# Tuning a minibinder against a DUF4240 protein

An arginine on one helix of our target offers a binder a positive charge, a long stem to pack against and a backbone available for hydrogen bonding. The target is a DUF4240 domain-containing protein from Streptomycetaceae, and its partner is an 83-residue minibinder.

Target sequence: MDTDTFWRLLADARAQAYDEEQQAENLTGLLAALAPEEIIAFERLYSGHHDRAYTWRLWAAGYVINGGCSDDGFDYFRDWLIARGRACYEQALADPDGLADMFWADGELAEAESVGYAAYHAYERVTGAELPYPEVAAGAARTAPAGEPWEEEDLADLLPKLSARFG

Starting binder: GILVKIKEGKENTPLEPLDDEKVEEIIKKYKGSKILMDLESGYDATIFFEYEGEQYEILIFFKEEEKEKAEKYVEKFKEKITQ

Backbone model:
Amino acid sequence: MDTDTFWRLLADARAQAYDEEQQAENLTGLLAALAPEEIIAFERLYSGHHDRAYTWRLWAAGYVINGGCSDDGFDYFRDWLIARGRACYEQALADPDGLADMFWADGELAEAESVGYAAYHAYERVTGAELPYPEVAAGAARTAPAGEPWEEEDLADLLPKLSARFG
Amino acid sequence: GILVKIKEGKENTPLEPLDDEKVEEIIKKYKGSKILMDLESGYDATIFFEYEGEQYEILIFFKEEEKEKAEKYVEKFKEKITQ
């Protein structure tokens, strides 16, 4: 599965969705129409994008937006970034503070856990079996986010737009 | 065809066809807006804007063969809703 097809599936799922839960259901349906090998290929790309977003700066953004961000909260925040589509995802990677102009959360958390399960649900629906977990490169156990750790007192300087909007 | 919806927070309008008449309808409704940002891909575009102190999104969905027409609509929104 190529990158264009990956992001098109997310966009098609989002088009009819009122929220990320509906998007996840729509995505599961779209993936369940694919061959099992293509569902696995989708999950490999998804996992890659999810891992690529595992950065201290994006964790800081999730912290400011959501009013705190645990390990699980950051997991679901990265699902949310992917669910918003390619352009939002890439912009957030390049400049997390720019989410201040894109994000619309009226009392809700920027989290989309259900989107992260769509390929697993689709694979089980089609095959009756658990999706085989894609192997990451040998010798790489991710123990810390990329970039520089931060403290709460640093956030207004690191993310001035987000801090002004959510702080 | 090219499809459009408007988002204000959690609320979404129904997904509708985007044509010249619909573009003018949206422009008229949100005249005087401030563009915050726009993002485009090969499959969708989003215009983030502020109208009367509230934030909105115009979400546009299209097939690859419709990309040029969708881009013309995006430019028309950006040019005219700020007036």
């Amino acid at each position: 599965m190529d990158t264009d097809t990956f992001w098109r599936l997310l966009a098609d799922a989002r088009a009819q969705a009122y929220d990320e839960e509906q998007q996840a259901e729509n995505l599961t349906g779209l993936l369940a129409a694919l061959a099992p090998e293509e569902i696995i290929a989708f999950e490999r790309l998804y996992s890659g994008h999810h891992d690529r977003a595992y950065t201290w700066r994006l964790w800081a953004a999730g912290y400011v937006i959501n009013g705190g961000c645990s390990d699980d909260g950051f997991d679901y925040f990265r699902d949310w970034l992917i669910a918003r589509g390619r352009a939002c995802y890439e912009q957030a990677l390049a400049d997390p503070d720019g989410l201040a102009d894109m994000f619309w959360a009226d009392g809700e958390l920027a989290e989309a856990e259900s989107v992260g399960y769509a390929a697993y649900h689709a694979y089980e629906r089609v095959t009756g079996a658990e999706l085989p977990y894609p192997e990451v490169a040998a010798g790489a156990a991710r123990t810390a986010p990329a970039g520089e750790p931060w403290e709460e007192e640093d956030l207004a300087d690191l993310l001035p737009k987000l801090s002004a909007r959510f702080g | 065809g090219i499809l459009v919806k408007i988002k204000e927070g959690k609320e979404n309008t129904p997904l509708e066809p985007l044509d010249d008449e619909k573009v003018e309808e949206i422009i008229k409704k949100y005249k005087g807006s401030k563009i915050l940002m726009d993002l485009e891909s090969g499959y969708d575009a989003t215009i983030f804007f502020e109208y009367e102190g509230e934030q909105y999104e115009i979400l546009i969905f299209f097939k690859e063969e419709e990309k040029e027409k969708a881009e013309k609509y995006v430019e028309k929104f950006k040019e005219k809703i700020t007036q």

All structures and outcomes here are computed predictions, untested by experiment. Mutations are always in the binder, and each variant is built on and compared with the baseline, the best design so far.

## 1. N12->H/F48->L

Q: Loop residue N12 lies against target Y18 and hydrogen-bonds to its backbone, while F48 on strand 3 meets target M102. What do histidine and leucine do here?

A: The variant is far inferior by the score. It has no reliable pose, so contacts cannot tell us which mutation is responsible.

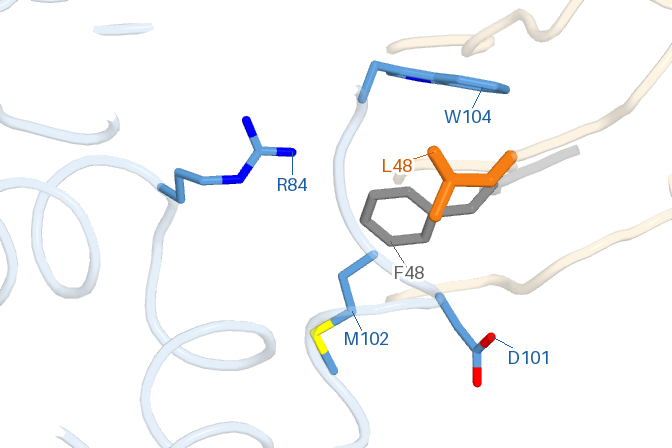
F48->L near target R84, D101, M102 and W104, with the old side chain gray, the new one orange and target residues blue. In every panel, a dashed line is a polar contact in that particular model; the text goes by what most predictions agree on, which may be fewer bonds.

## 2. E8->L

Q: Binder E8 sits in a loop without lasting target contact. Does leucine change anything?

A: The mutation is predicted to be neutral. Leucine finds no partner either, which probably explains the tolerance, although binder K5 loses its hydrogen bond to target R14.

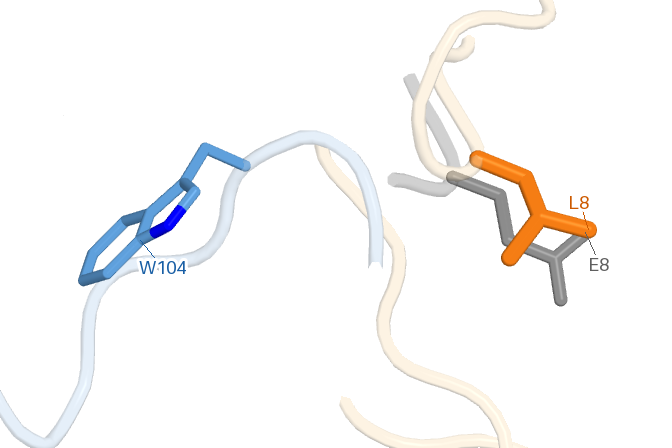
E8->L shown with target W104.

## 3. Y43->V/F48->Y

Q: Loop residue Y43 covers target D4, W7 and R8 and hydrogen-bonds to D4, while binder F48 touches target M102. How do valine and tyrosine fare?

A: They score about level with the baseline. V43 retains only target R8, while Y48 keeps target M102 and adds a hydrogen bond to R84. A gain may be offsetting a loss.

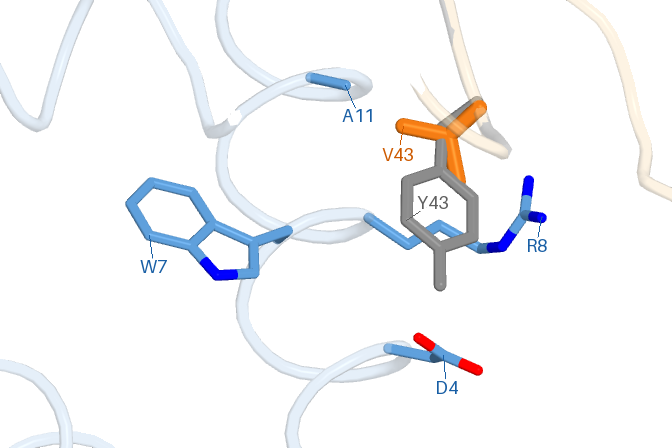
Y43->V beside target D4, W7, R8 and A11.

## 4. L39->P

Q: L39 on strand 2 nestles against target A87, C88 and Q91. What happens with proline?

A: Proline is predicted to be strongly deleterious, and no convincing complex emerges. Lacking a backbone NH, it may distort the strand as well as remove leucine's packing.

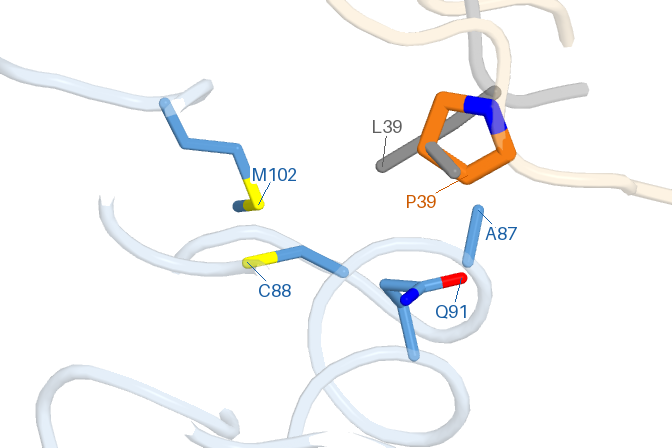
L39->P with target A87, C88, Q91 and M102.

## 5. G42->D/T46->S

Q: Loop residue G42 has no regular partner, and T46 on strand 3 grazes target R14. What about aspartate and serine?

A: The pair is far superior by the score and becomes the baseline. D42 sits near the like-charged target D4, and S46 brushes target R14 and R84, neither an obvious advantage.

Elsewhere, binder D44 gains a salt bridge to target R14, and binder K7 leaves the positive target R84 and meets F103, though binder K10 loses its bridge to target E108. This rearrangement may explain the gain, but neither mutation can be credited alone.

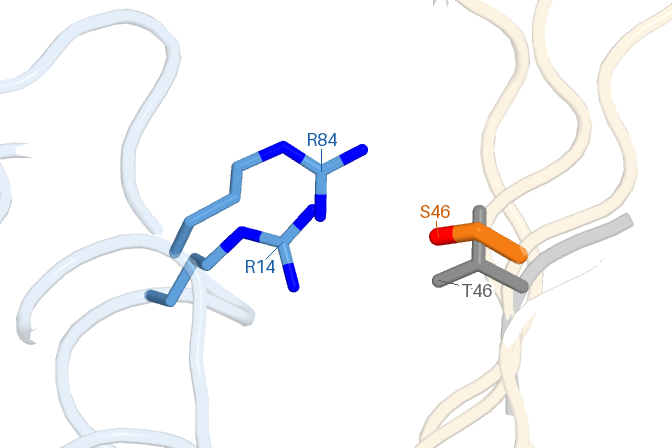
T46->S near target R14 and R84.

## 6. L15->M

Q: Loop residue L15 rests on target A15. How does methionine compare?

A: The score hardly moves. M15 skims target A15 and Q16. Binder K5 and N12 lose some hydrogen bonding to the target backbone, perhaps balanced by binder E57 settling against target F103.

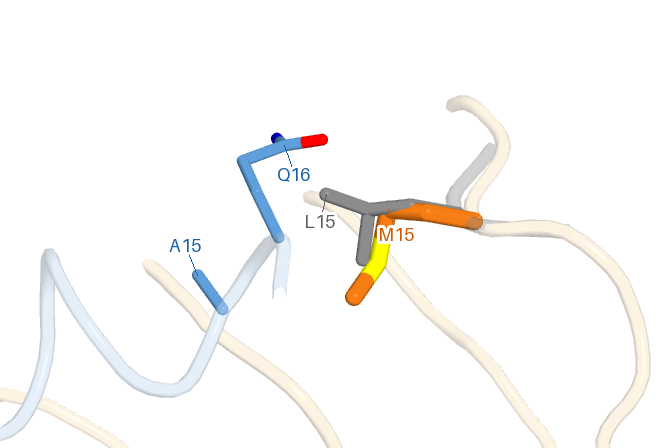
L15->M beside target A15 and Q16.

## 7. L36->F

Q: L36 on strand 2 only just reaches target D101. What does an aromatic ring do?

A: This variant is expected to be a weaker binder. F36 lies against target F103, a seemingly reasonable pairing, so the contacts leave the decline unexplained.

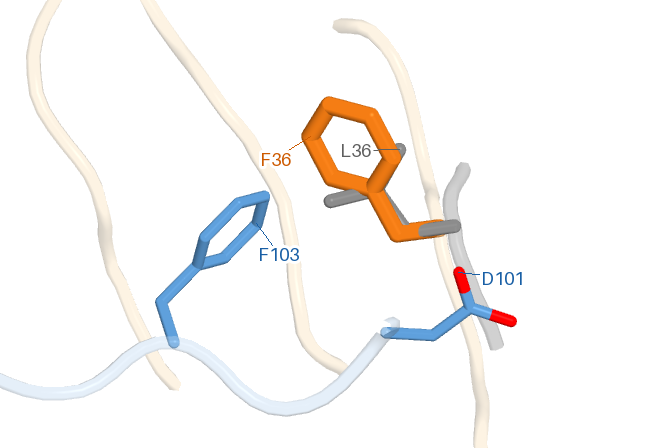
L36->F with target D101 and F103.

## 8. L39->W/Q55->F

Q: Binder L39 now contacts target A87, C88, Q91 and M102. Q55 on strand 4 touches target F103 and hydrogen-bonds to R165. What if both become aromatic?

A: The result is much inferior by the score. W39 loses target Q91, F55 touches target F103 and R165 without the hydrogen bond, and binder Y43 parts from target D4. Added bulk may shift the binder, though the lost polar contact could also matter.

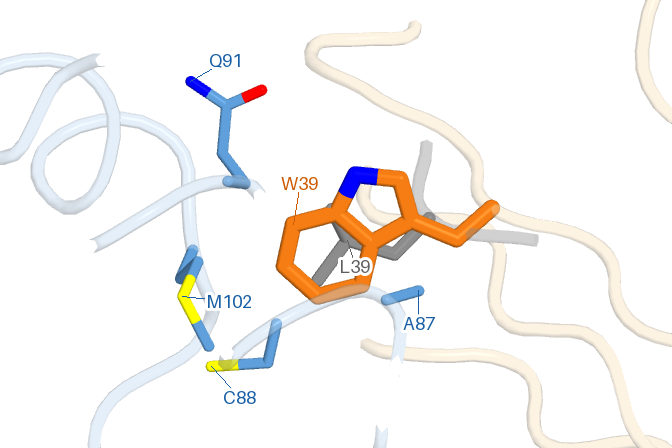
L39->W among target A87, C88, Q91 and M102.

## 9. L59->M

Q: L59 on strand 4 lightly touches target R14. Does methionine make a difference?

A: It is predicted to be beneficial and joins the baseline. M59 still only grazes R14, while binder K7 gains a salt bridge to target E108 and binder N12 loses its hydrogen bond to target Y18. An unbranched chain may fit more easily, but the local contacts show no clear cause.

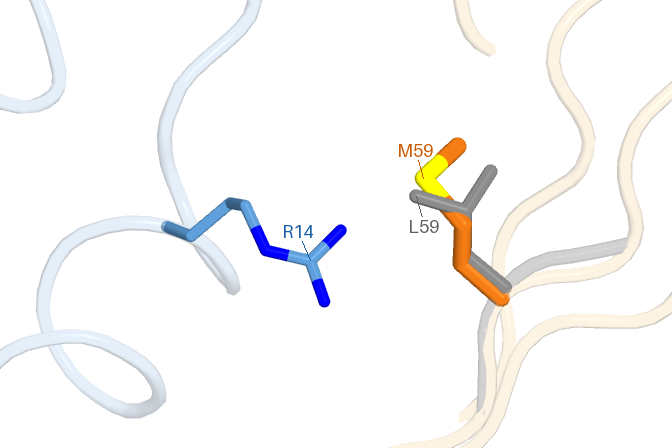
L59->M next to target R14.

## 10. M37->Q/Y43->A

Q: M37 on strand 2 leans on target Q91 and D101, and binder Y43 covers target D4, W7 and R8. What follows from glutamine and alanine?

A: A much weaker binder is expected, with no dependable pose. Alanine probably leaves the helix face uncovered, whereas valine at least reaches target R8, but glutamine could also be responsible.

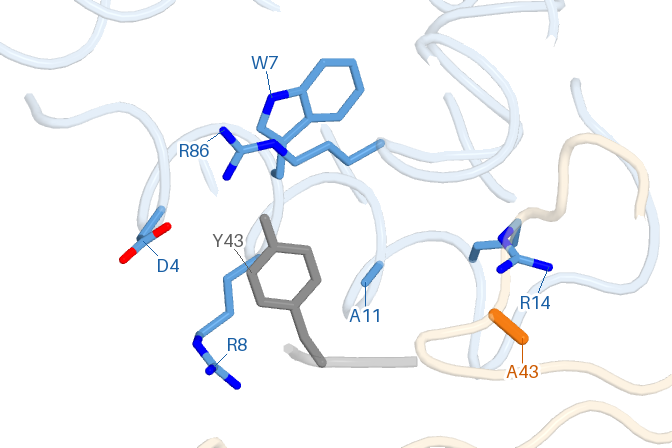
Y43->A overlaid on the baseline pose, with target D4, W7, R8, A11, R14 and R86.

## 11. K5->V/K63->W

Q: K5 on strand 1 hydrogen-bonds to the backbone of target R14, A15 and A17, and loop residue K63 brushes target R8. How do valine and tryptophan compare?

A: Together they are predicted to be highly deleterious. W63 settles on target R8, but V5 scarcely reaches target A15, and binder L39 loses target M102. Lysine's amine suits the exposed carbonyls at a helix end, so losing that cap is a plausible cause.

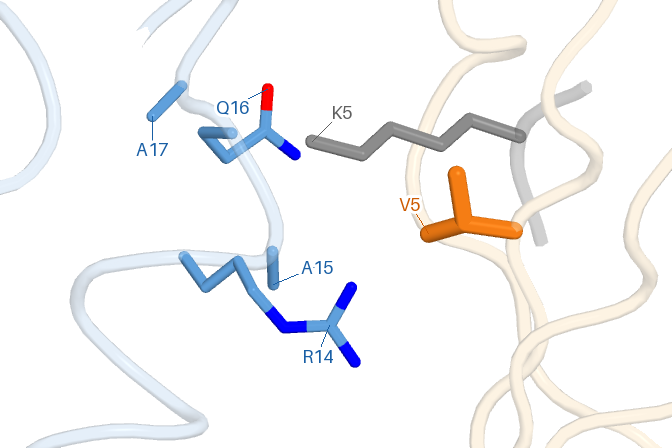
K5->V beside target R14, A15, Q16 and A17.

## 12. M37->Q/E54->K

Q: Binder M37 contacts target Q91 and D101, while E54 on strand 4 has no consistent partner. What happens with glutamine and lysine?

A: By the score, this variant is far inferior. Q37 keeps target D101 and hydrogen-bonds to the G98 backbone but loses Q91, while K54 stays unengaged. Both variants carrying Q37 fall sharply, suggesting that methionine's nonpolar packing matters, although neither isolates it.

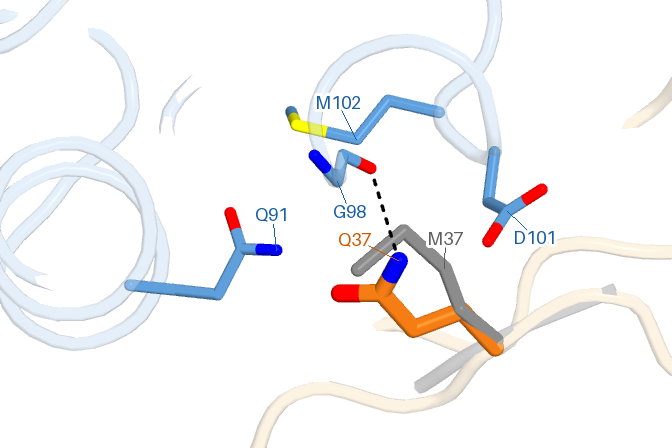
M37->Q with target Q91, G98, D101 and M102.

## 13. E64->Q

Q: E64 on binder helix 2 makes glancing contact with target R8. What does removing its charge do?

A: The predicted effect is neutral. Q64 drops that contact, and binder N12 regains its hydrogen bond to target Y18. This peripheral charge appears dispensable.

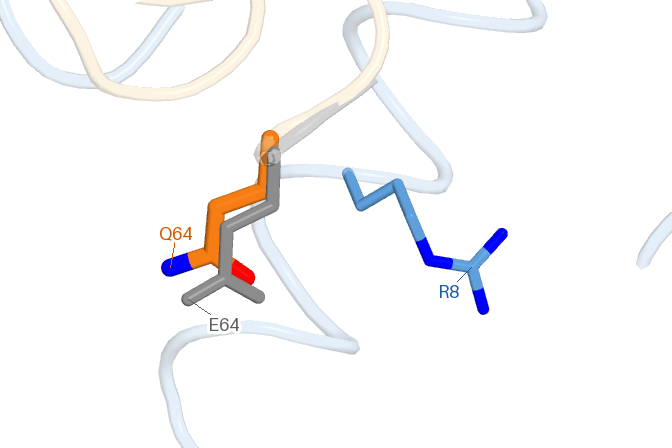
E64->Q near target R8.

## 14. L36->H/F61->L

Q: Binder L36 grazes target D101, and F61 on strand 4 lies across target R14 and A15. How do histidine and leucine fare?

A: The variant is expected to be a far weaker binder. H36 presses against target D101, while L61 keeps target A15 but loses R14. Binder K5 also loses its hydrogen bond to R14, and binder K7 its bridge to target E108. A flat ring may cover arginine better than leucine does, though histidine could share the blame.

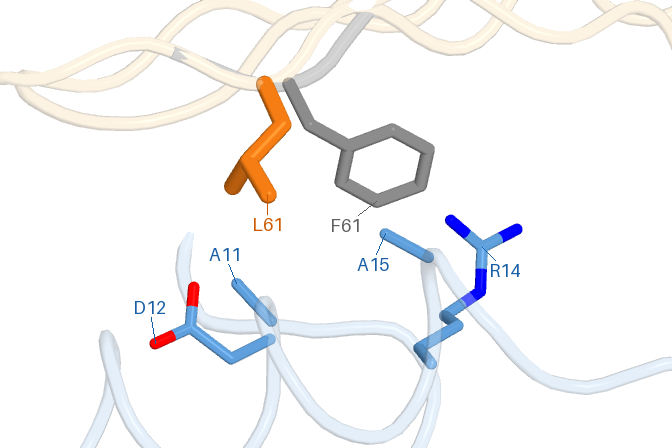
F61->L beside target A11, D12, R14 and A15.

## 15. K5->L/F61->L

Q: Binder K5 caps the backbone of target R14, A15 and A17, and binder F61 covers R14 and A15. What if both become leucine?

A: The prediction is strongly deleterious, and the binder's placement is uncertain. Removing the amine and the ring probably undermines its hold on the same helix end.

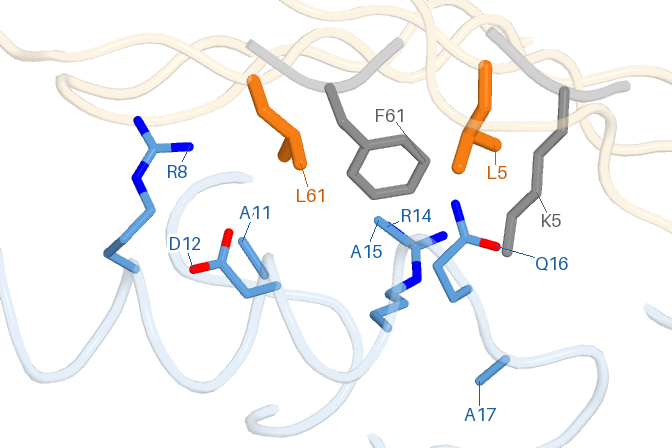
K5->L/F61->L with target R8, A11, D12 and R14 through A17.

## 16. D42->N

Q: Binder D42 sits close to the negative target D4. Does uncharged asparagine alter the outcome?

A: The score is essentially unchanged, so D42 stays. N42 lightly touches D4, suggesting that charge here is neither essential nor very costly.

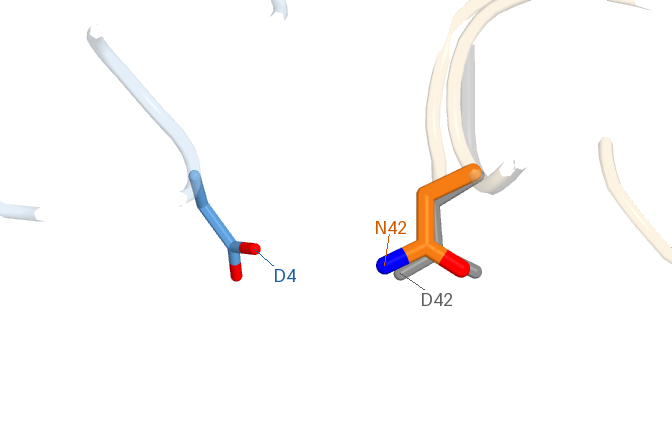
D42->N next to target D4.

## 17. L15->P

Q: Binder L15 contacts target A15 from its loop. What does proline do here?

A: Proline is superior by the score and is kept. P15 only skims target A15 and Q16, but binder N12 recovers its hydrogen bond to the target Y18 backbone, and binder K63 gains a salt bridge to target D12. Proline may stiffen the loop in a useful shape.

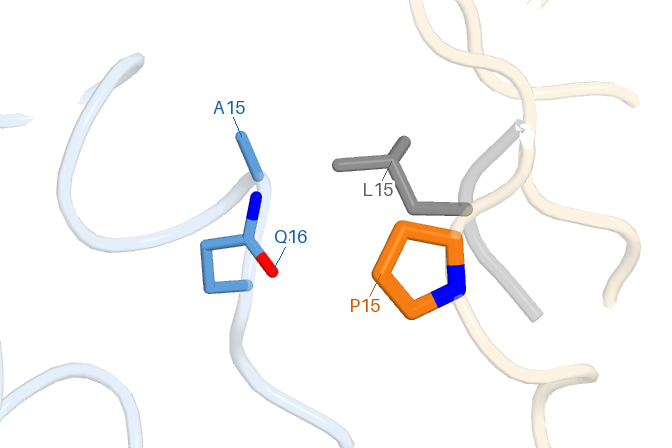
L15->P beside target A15 and Q16.

## What this target wants

The best design carries G42->D/T46->S/L59->M/L15->P. It is far superior to the start by the score, with a confidently predicted interface.

Final binder: GILVKIKEGKENTPPEPLDDEKVEEIIKKYKGSKILMDLESDYDASIFFEYEGEQYEIMIFFKEEEKEKAEKYVEKFKEKITQ

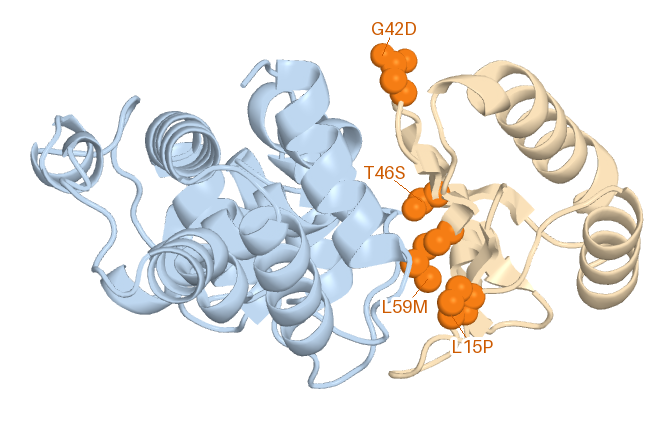
The final complex, with the target pale blue, the binder pale orange and side chains that differ from the start as orange spheres.

The predictions favor a binder that surrounds target R14 and its helix end, with lysine at 5 for the backbone, an aromatic ring at 61, and acidic D44 and E57 for salt bridges. Around target Q91, M102 and F103, they favor nonpolar binder residues M37 and L39 and an aromatic at 48. Binder Q55 supplies a polar partner for target R165, and binder Y43 covers target D4, W7 and R8. Several of these preferences rest on paired mutations and remain tentative.

Lightly contacting binder positions matter too: the predictions prefer P15, M59, and S46 together with aspartate or asparagine at 42. They disfavor proline at 39 and phenylalanine at 36, along with combinations that remove the amine at 5, shrink the ring at 61, put glutamine at 37 or make both 39 and 55 aromatic.